# Tuning a nanobody against ribosomal protein eS10B

The target was small ribosomal subunit protein eS10B: MLMPKQERNKIHQYLFQEGVVVAKKDFNQAKHEEIDTKNLYVIKALQSLTSKGYVKTQFSWQYYYYTLTEEGVEYLREYLNLPEHIVPGTYIQERNPSQRPQRRY

The starting nanobody, numbered sequentially along its chain: QWQLVESGGGLVQAGGSLRLSCTASGFIFRLRLFGWYRQTAGNEREWVAFIHTGGITNYADSVKGRFTISRDNAKNTVYLQMNSLKPEDTAVYYCATASVFDLSRVSWGQGTPVTVSS

In silico complex, binder last:
Amino acid sequence: MLMPKQERNKIHQYLFQEGVVVAKKDFNQAKHEEIDTKNLYVIKALQSLTSKGYVKTQFSWQYYYYTLTEEGVEYLREYLNLPEHIVPGTYIQERNPSQRPQRRY
Amino acid sequence: QWQLVESGGGLVQAGGSLRLSCTASGFIFRLRLFGWYRQTAGNEREWVAFIHTGGITNYADSVKGRFTISRDNAKNTVYLQMNSLKPEDTAVYYCATASVFDLSRVSWGQGTPVTVSS
């Protein structure tokens, strides 16, 4: 499937900004709910990134869940021509003023 | 340690409303998806609604237009607003959650009973 460059860029930008993309498994859904493009374009772009090891795909609860891998963060930062200190939203956590939250055992 | 604490269940007449709450602690709340499920005696748990990390919602056909799921990341709380309740909505309602990084590991609340009288 051929996808316009502008649509691919929207998808890559959103994925880097949030670090997560959620897409309904519904090929008849015209538009993605959060990215201004076709739902099918989102699914196909994220399938491509998954095959390259830049995204991990999970399917549950009728939705595809796409999360960036560490390699994927580096790839998209270069693709989007972003400085090294820019990170996806998944790297930003609510701060405890005195410490990080403790892990569940 | 983590906790999911449900509240807001009770007895209500048909046509009435209830608001369920699910307060989560010990998780990174904004990186989790949440769902509500319900169960009647002798049956498997039935999915009711999901809310995803970005706020996208999805509903079972039986509750569309009557139930609304929402989340408040600042309060670590998920809500289920149940309007126009019917006797067939009578069930124990469970909150469930998973991290976007591992959807195979689901955590469940204790359940809160809802009874809708005719």

All structures and binding outcomes here were predicted from modeled interfaces, not measured.

## Trial 1: L31Y/L33P

L31Y/L33P scored far above the starting design and became the current lead. In the binder's CDR1 loop, L31 had rested against target T90. The larger tyrosine also reached target E18 and G89 and hydrogen-bonded to R104, while P33 kept leucine's contacts with target W61 and Y65. Tyrosine's reach plausibly helped, though neither mutation was tested alone.

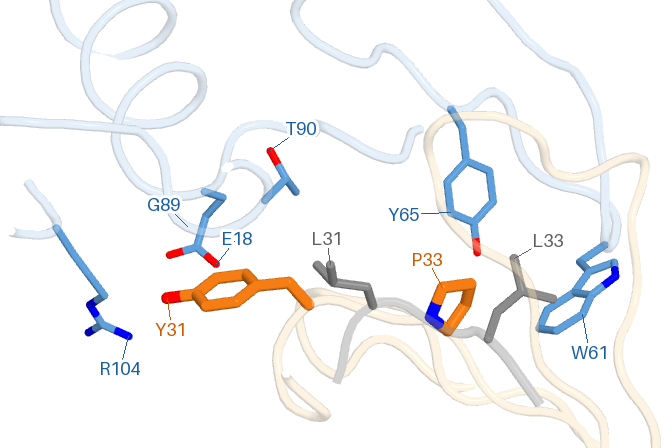
L31Y/L33P, with old side chains gray and new ones orange, among target E18, W61, Y65, G89, T90 and R104 in blue. Dashes in these pictures mark polar contacts in a single prediction; the text follows the consensus of the predictions, so the two can differ.

## Trial 2: R32N/T53I/G54E

R32N/T53I/G54E brought a large predicted loss. Binder position 32 had no stable contact before or after. In CDR2, I53 added target V22 to the existing V20 contact, and E54 hydrogen-bonded to target Y14. That glutamate also lay against target E34, and the binder shifted position, so charge repulsion or the loss of glycine's flexibility may have hurt.

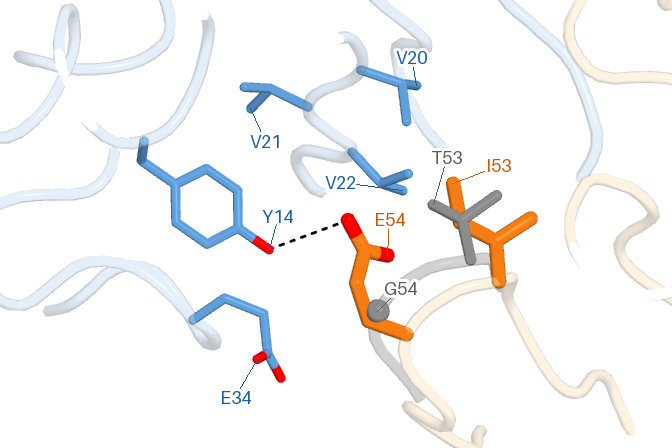
G54E and T53I near target Y14, V20, V22 and E34.

## Trial 3: Y31E/F50M/I56N

Y31E/F50M/I56N scored far below the current lead. Of tyrosine's target partners, E31 kept only T90, and it put a negative charge near target E94. In CDR2, M50 still met target W61, but N56 lost isoleucine's contacts with target E34 and Y63. Both thinner packing and repulsion probably contributed.

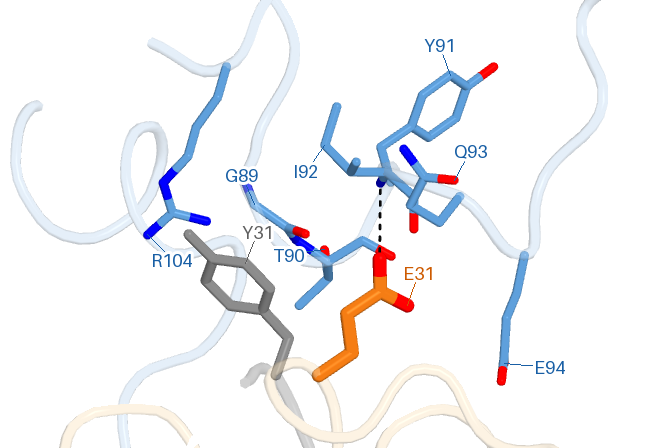
Y31E beside target residues G89 through E94 and R104.

## Trial 4: R32N/T53I

R32N/T53I gave a predicted loss. N32 gained a hydrogen bond to target Q93 and I53 stayed against target V20, but binder Y31 lost its bond to target R104. The setback was milder than in trial 2, suggesting that G54E had done additional harm there.

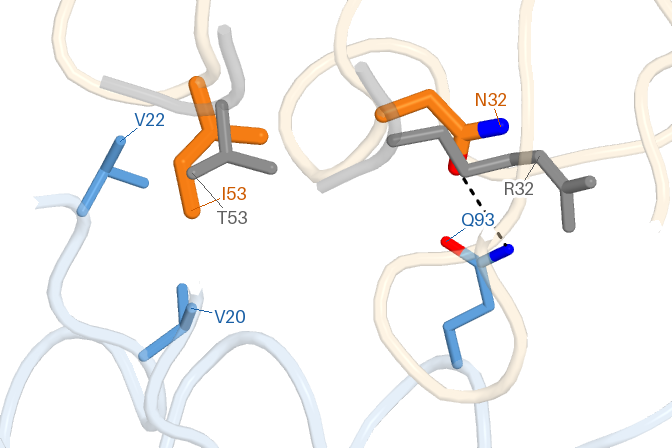
T53I and R32N with target V20, V22 and Q93.

## Trial 5: F29S/G55R/V106E

F29S/G55R/V106E produced a predicted gain and became the current lead. Two hydrophobic residues without stable partners gave way to polar ones that found some: S29 in CDR1 touched target Q93 and hydrogen-bonded to E94, while E106 in CDR3 hydrogen-bonded to target W61. R55, like the glycine before it, only grazed target E34. Binder Y31 also gained a bond to target E18, so the benefit may have been shared.

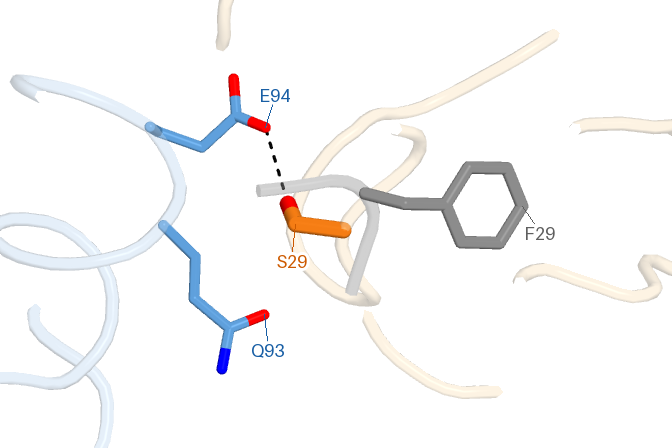
F29S next to target Q93 and E94.

## Trial 6: F101D/L103Y/E106M

With F101D/L103Y/E106M, all in CDR3, the predicted loss was large. D101 kept the backbone hydrogen bond to target K56 but gave up phenylalanine's packing against T67, T90, E94 and R95. M106 lost the bond to target W61. Y103 made extra contacts, including target W61 and T67, which apparently could not compensate.

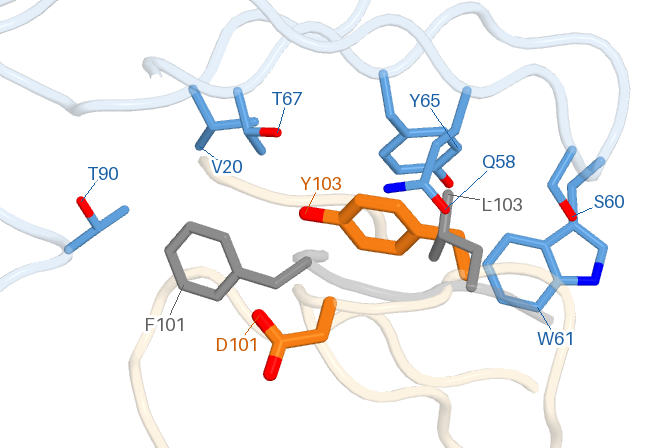
L103Y and F101D among target Q58, S60, W61, Y65, T67 and T90.

## Trial 7: S29F/R32N/E106V

S29F/R32N/E106V scored below the current lead. The two reversions removed the hydrogen bonds to target E94 and W61. Binder R32 had by now formed a salt bridge with target E94, which neutral asparagine could not retain. The result supported these polar contacts as a group.

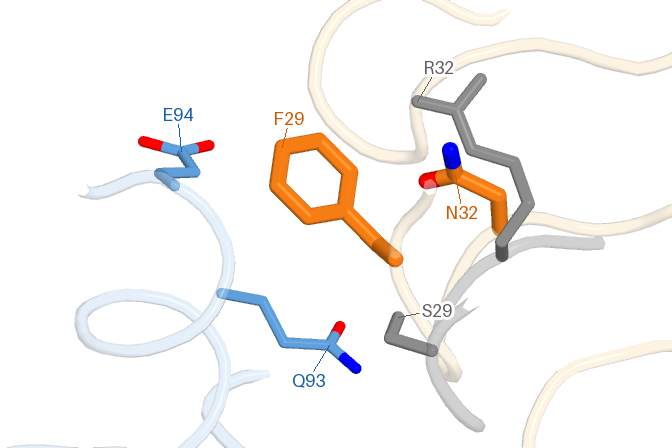
S29F and R32N near target Q93 and E94.

## Trial 8: F27Y/F34W/I56H

F27Y/F34W/I56H led to a predicted loss. Y27 hydrogen-bonded to target Q93, which phenylalanine had only brushed, and W34 found no lasting partner. H56 bonded to target E33 and E34 but lost isoleucine's contact with V22. Nonpolar packing there may have been worth more than the added bonds.

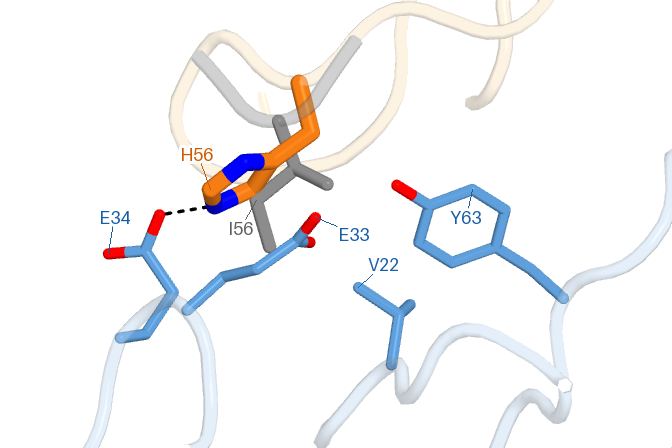
I56H amid target V22, E33, E34 and Y63.

## Trial 9: F27Y/T53S/I56W

F27Y/T53S/I56W scored far below the current lead. Lacking threonine's methyl group, S53 lost contact with target V20 and V22. W56 kept isoleucine's partners and added a hydrogen bond to target E34, while Y27 hardly reached target Q93. Lost packing at position 53 or excess bulk at 56 could have been responsible.

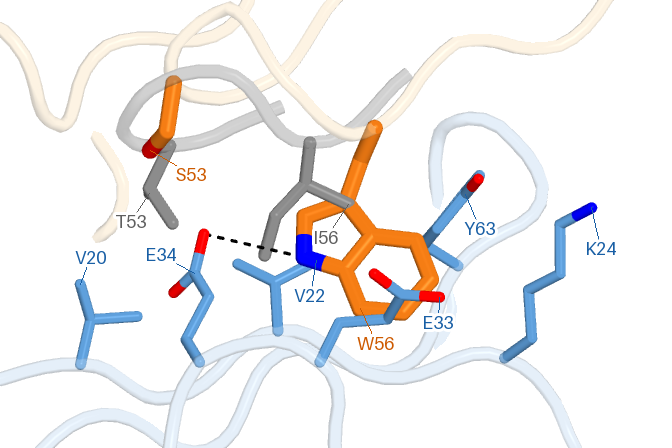
I56W and T53S with target V20, V22, E33, E34 and Y63.

## Trial 10: P33Y/F50V/V100F

P33Y/F50V/V100F caused a large predicted loss. The variant could not be placed reliably on the target, leaving its contacts unknown. Previously, binder P33 and F50 had met target W61, and binder V100 had sat against target V20, Y65 and T67. Adding two rings and removing another may have spoiled that fit.

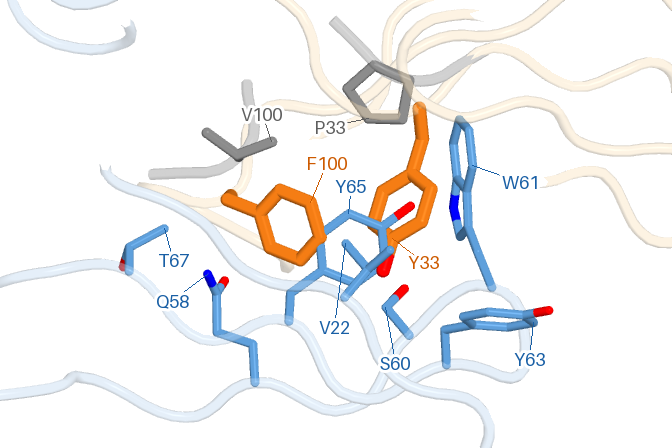
V100F and P33Y, overlaid on the earlier design's pose, near target W61, Y63, Y65 and T67.

## Trial 11: I56F/S99R

The I56F/S99R variant scored below the current lead. F56 kept most of isoleucine's contacts but lost target Y63. In CDR3, R99 bonded to the backbone of target E94, which serine had only skimmed, while neighboring binder V100 lost its packing against target T67. A flat ring may have suited position 56 less well than a branched chain.

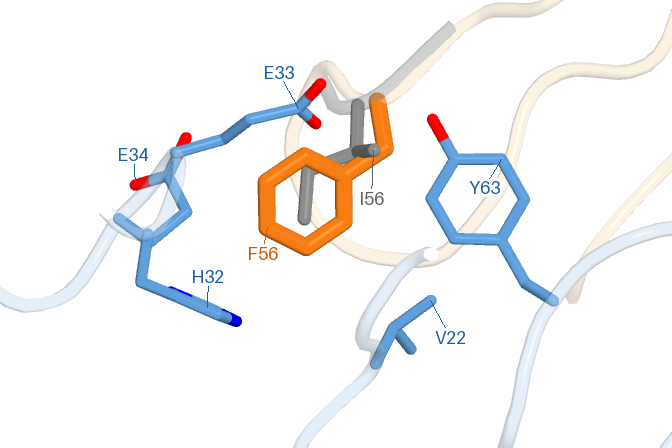
I56F beside target V22, E33, E34 and Y63.

## Trial 12: R30Y/F34L

R30Y/F34L, both in CDR1, registered a predicted loss. Tyrosine removed a like-charge encounter with target R104 and made a backbone bond to Q93, but it sacrificed arginine's salt bridge with target E18. L34 made no stable contact, and binder S29 lost its bond to target E94. The lost polar contacts seemed to outweigh any relief from repulsion.

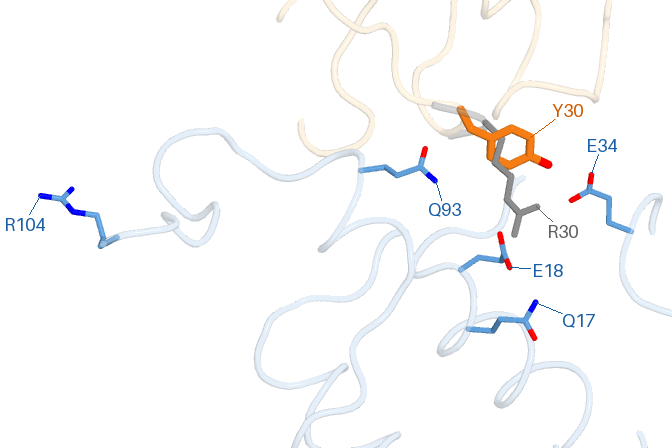
R30Y among target E18, E34, Q93 and R104.

## Trial 13: R30Y/N58E/S99Y

R30Y/N58E/S99Y scored below the current lead. Binder E58 gained a salt bridge with target K24, and Y99 stayed at the fringe of the interface. Y30 again gave up the bridge to target E18, hinting that arginine's charge mattered, although R30Y was never tested alone.

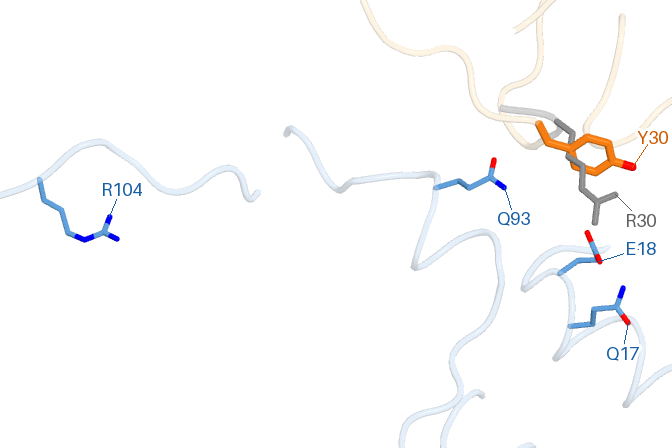
R30Y with target Q17, E18, Q93 and R104.

## Trial 14: F27G/S29N/T53I

F27G/S29N/T53I scored above the current lead and replaced it. G27 shed a ring that had scarcely met the target. N29 kept the hydrogen bond to target E94 and now packed against it too, and I53 offered target V20 and V22 a more hydrophobic surface than threonine had. Binder R30 also gained a salt bridge with target E34. T53I had appeared in two earlier losses, so its own contribution remained uncertain.

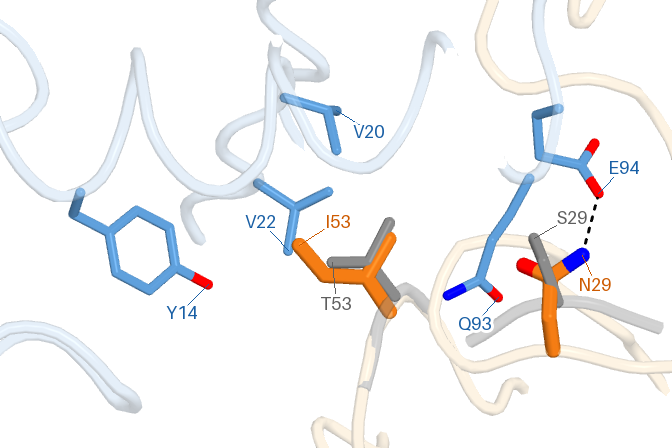
T53I and S29N near target V20, V22, Q93 and E94.

## Trial 15: Y31F/T57E/L103F

Y31F/T57E/L103F resulted in a large predicted loss. F31 preserved the packing but, lacking a hydroxyl, lost the hydrogen bond to target E18. E57 remained peripheral in CDR2, and F103 kept leucine's partners. The missing bond may have mattered, but the contacts alone did not explain so large a drop.

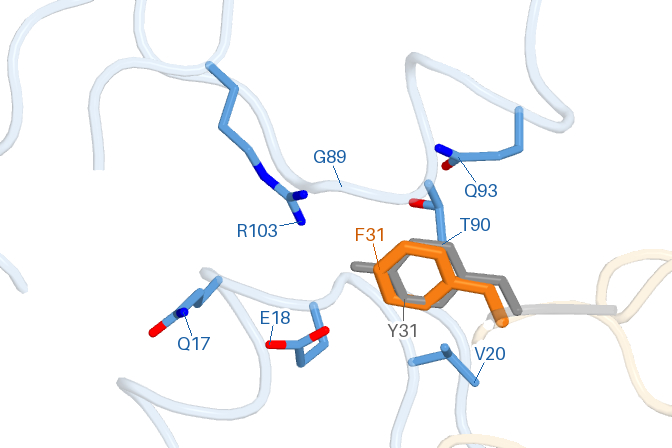
Y31F amid target E18, V20, G89, T90 and Q93.

## Trial 16: F34W/G35L/T97V

F34W/G35L/T97V scored far below the current lead. All three original residues had only grazed target W61. L35 now packed against it, while W34 and V97 had no stable target partner. Binder R30 lost its bridge to target E34, so the added bulk may have disturbed the loops indirectly.

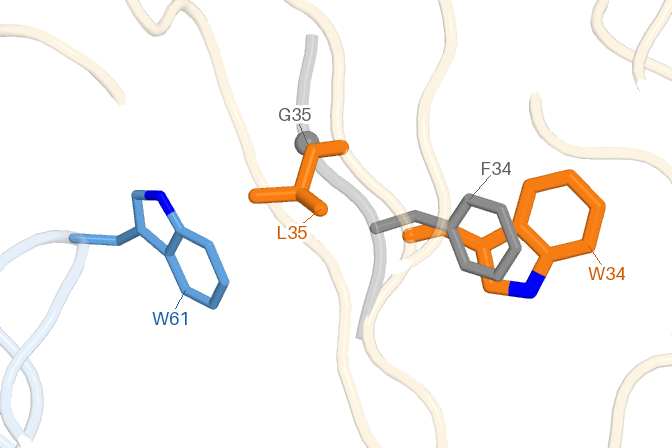
G35L and F34W beside target W61.

## Trial 17: N29F/R55G

N29F/R55G restored two starting residues, at a large predicted loss. F29 lost asparagine's contacts with target Q93 and E94, while G55 gave up only a glancing contact with target E34. Binder R30 also lost its bridge to target E34, and binder Y31 parted from target E18, suggesting a wider loosening of CDR1.

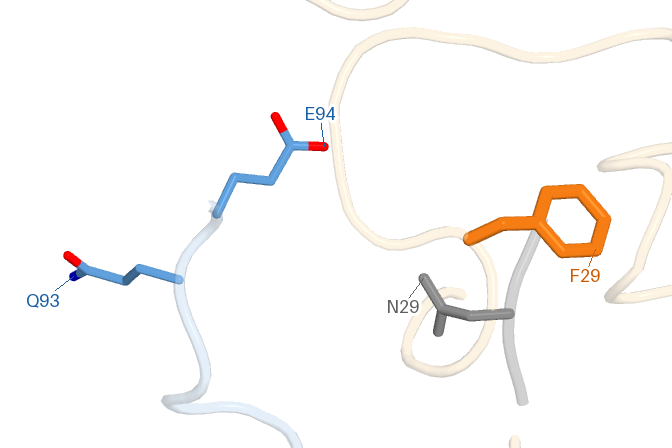
N29F next to target Q93 and E94.

## What the predictions favored

The best design came from trial 14 and scored far above the start, carrying F27G/F29N/L31Y/L33P/T53I/G55R/V106E.

Its sequence: QWQLVESGGGLVQAGGSLRLSCTASGGINRYRPFGWYRQTAGNEREWVAFIHIGRITNYADSVKGRFTISRDNAKNTVYLQMNSLKPEDTAVYYCATASVFDLSRESWGQGTPVTVSS

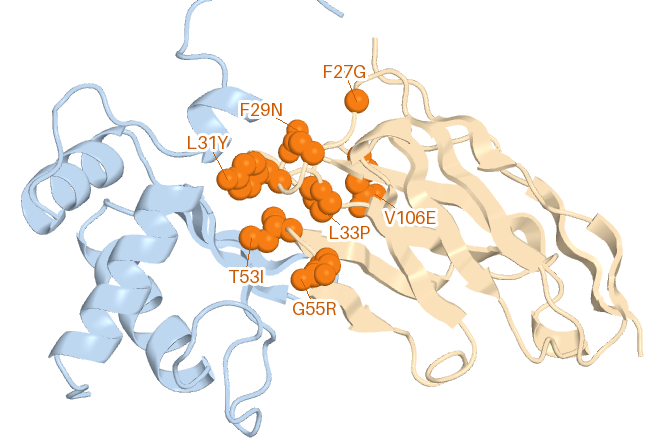
The final complex, with the target pale blue, the binder pale orange and side chains that differ from the start as orange spheres.

Because mutations came in groups, the preferences at single positions were inferences. In CDR1, the predictions favored hydrogen-bond donors and positive charges facing the target's glutamates: N29 and R32 for target E94, R30 for target E18 and E34, and Y31, with its ring against target T90 and its hydroxyl bonded to E18.

In CDR2, they favored branched hydrophobic residues, I53 and I56, over target V20, V22 and Y63. Binder P33, F50 and H52 surrounded target W61, with E106 supplying a hydrogen bond. In CDR3, V100, F101 and L103 combined backbone bonds to target K56 and Q58 with nonpolar packing around Y65 and T67.

The changes to avoid, judging by the predicted losses, were acids at binder positions 31, 54 or 101, phenylalanine at 29, removal of the arginines at 30 or 32, polar or aromatic replacements for I56, and extra bulk at 33 through 35 or 100. A new hydrogen bond or salt bridge was often not enough when established contacts were lost along the way.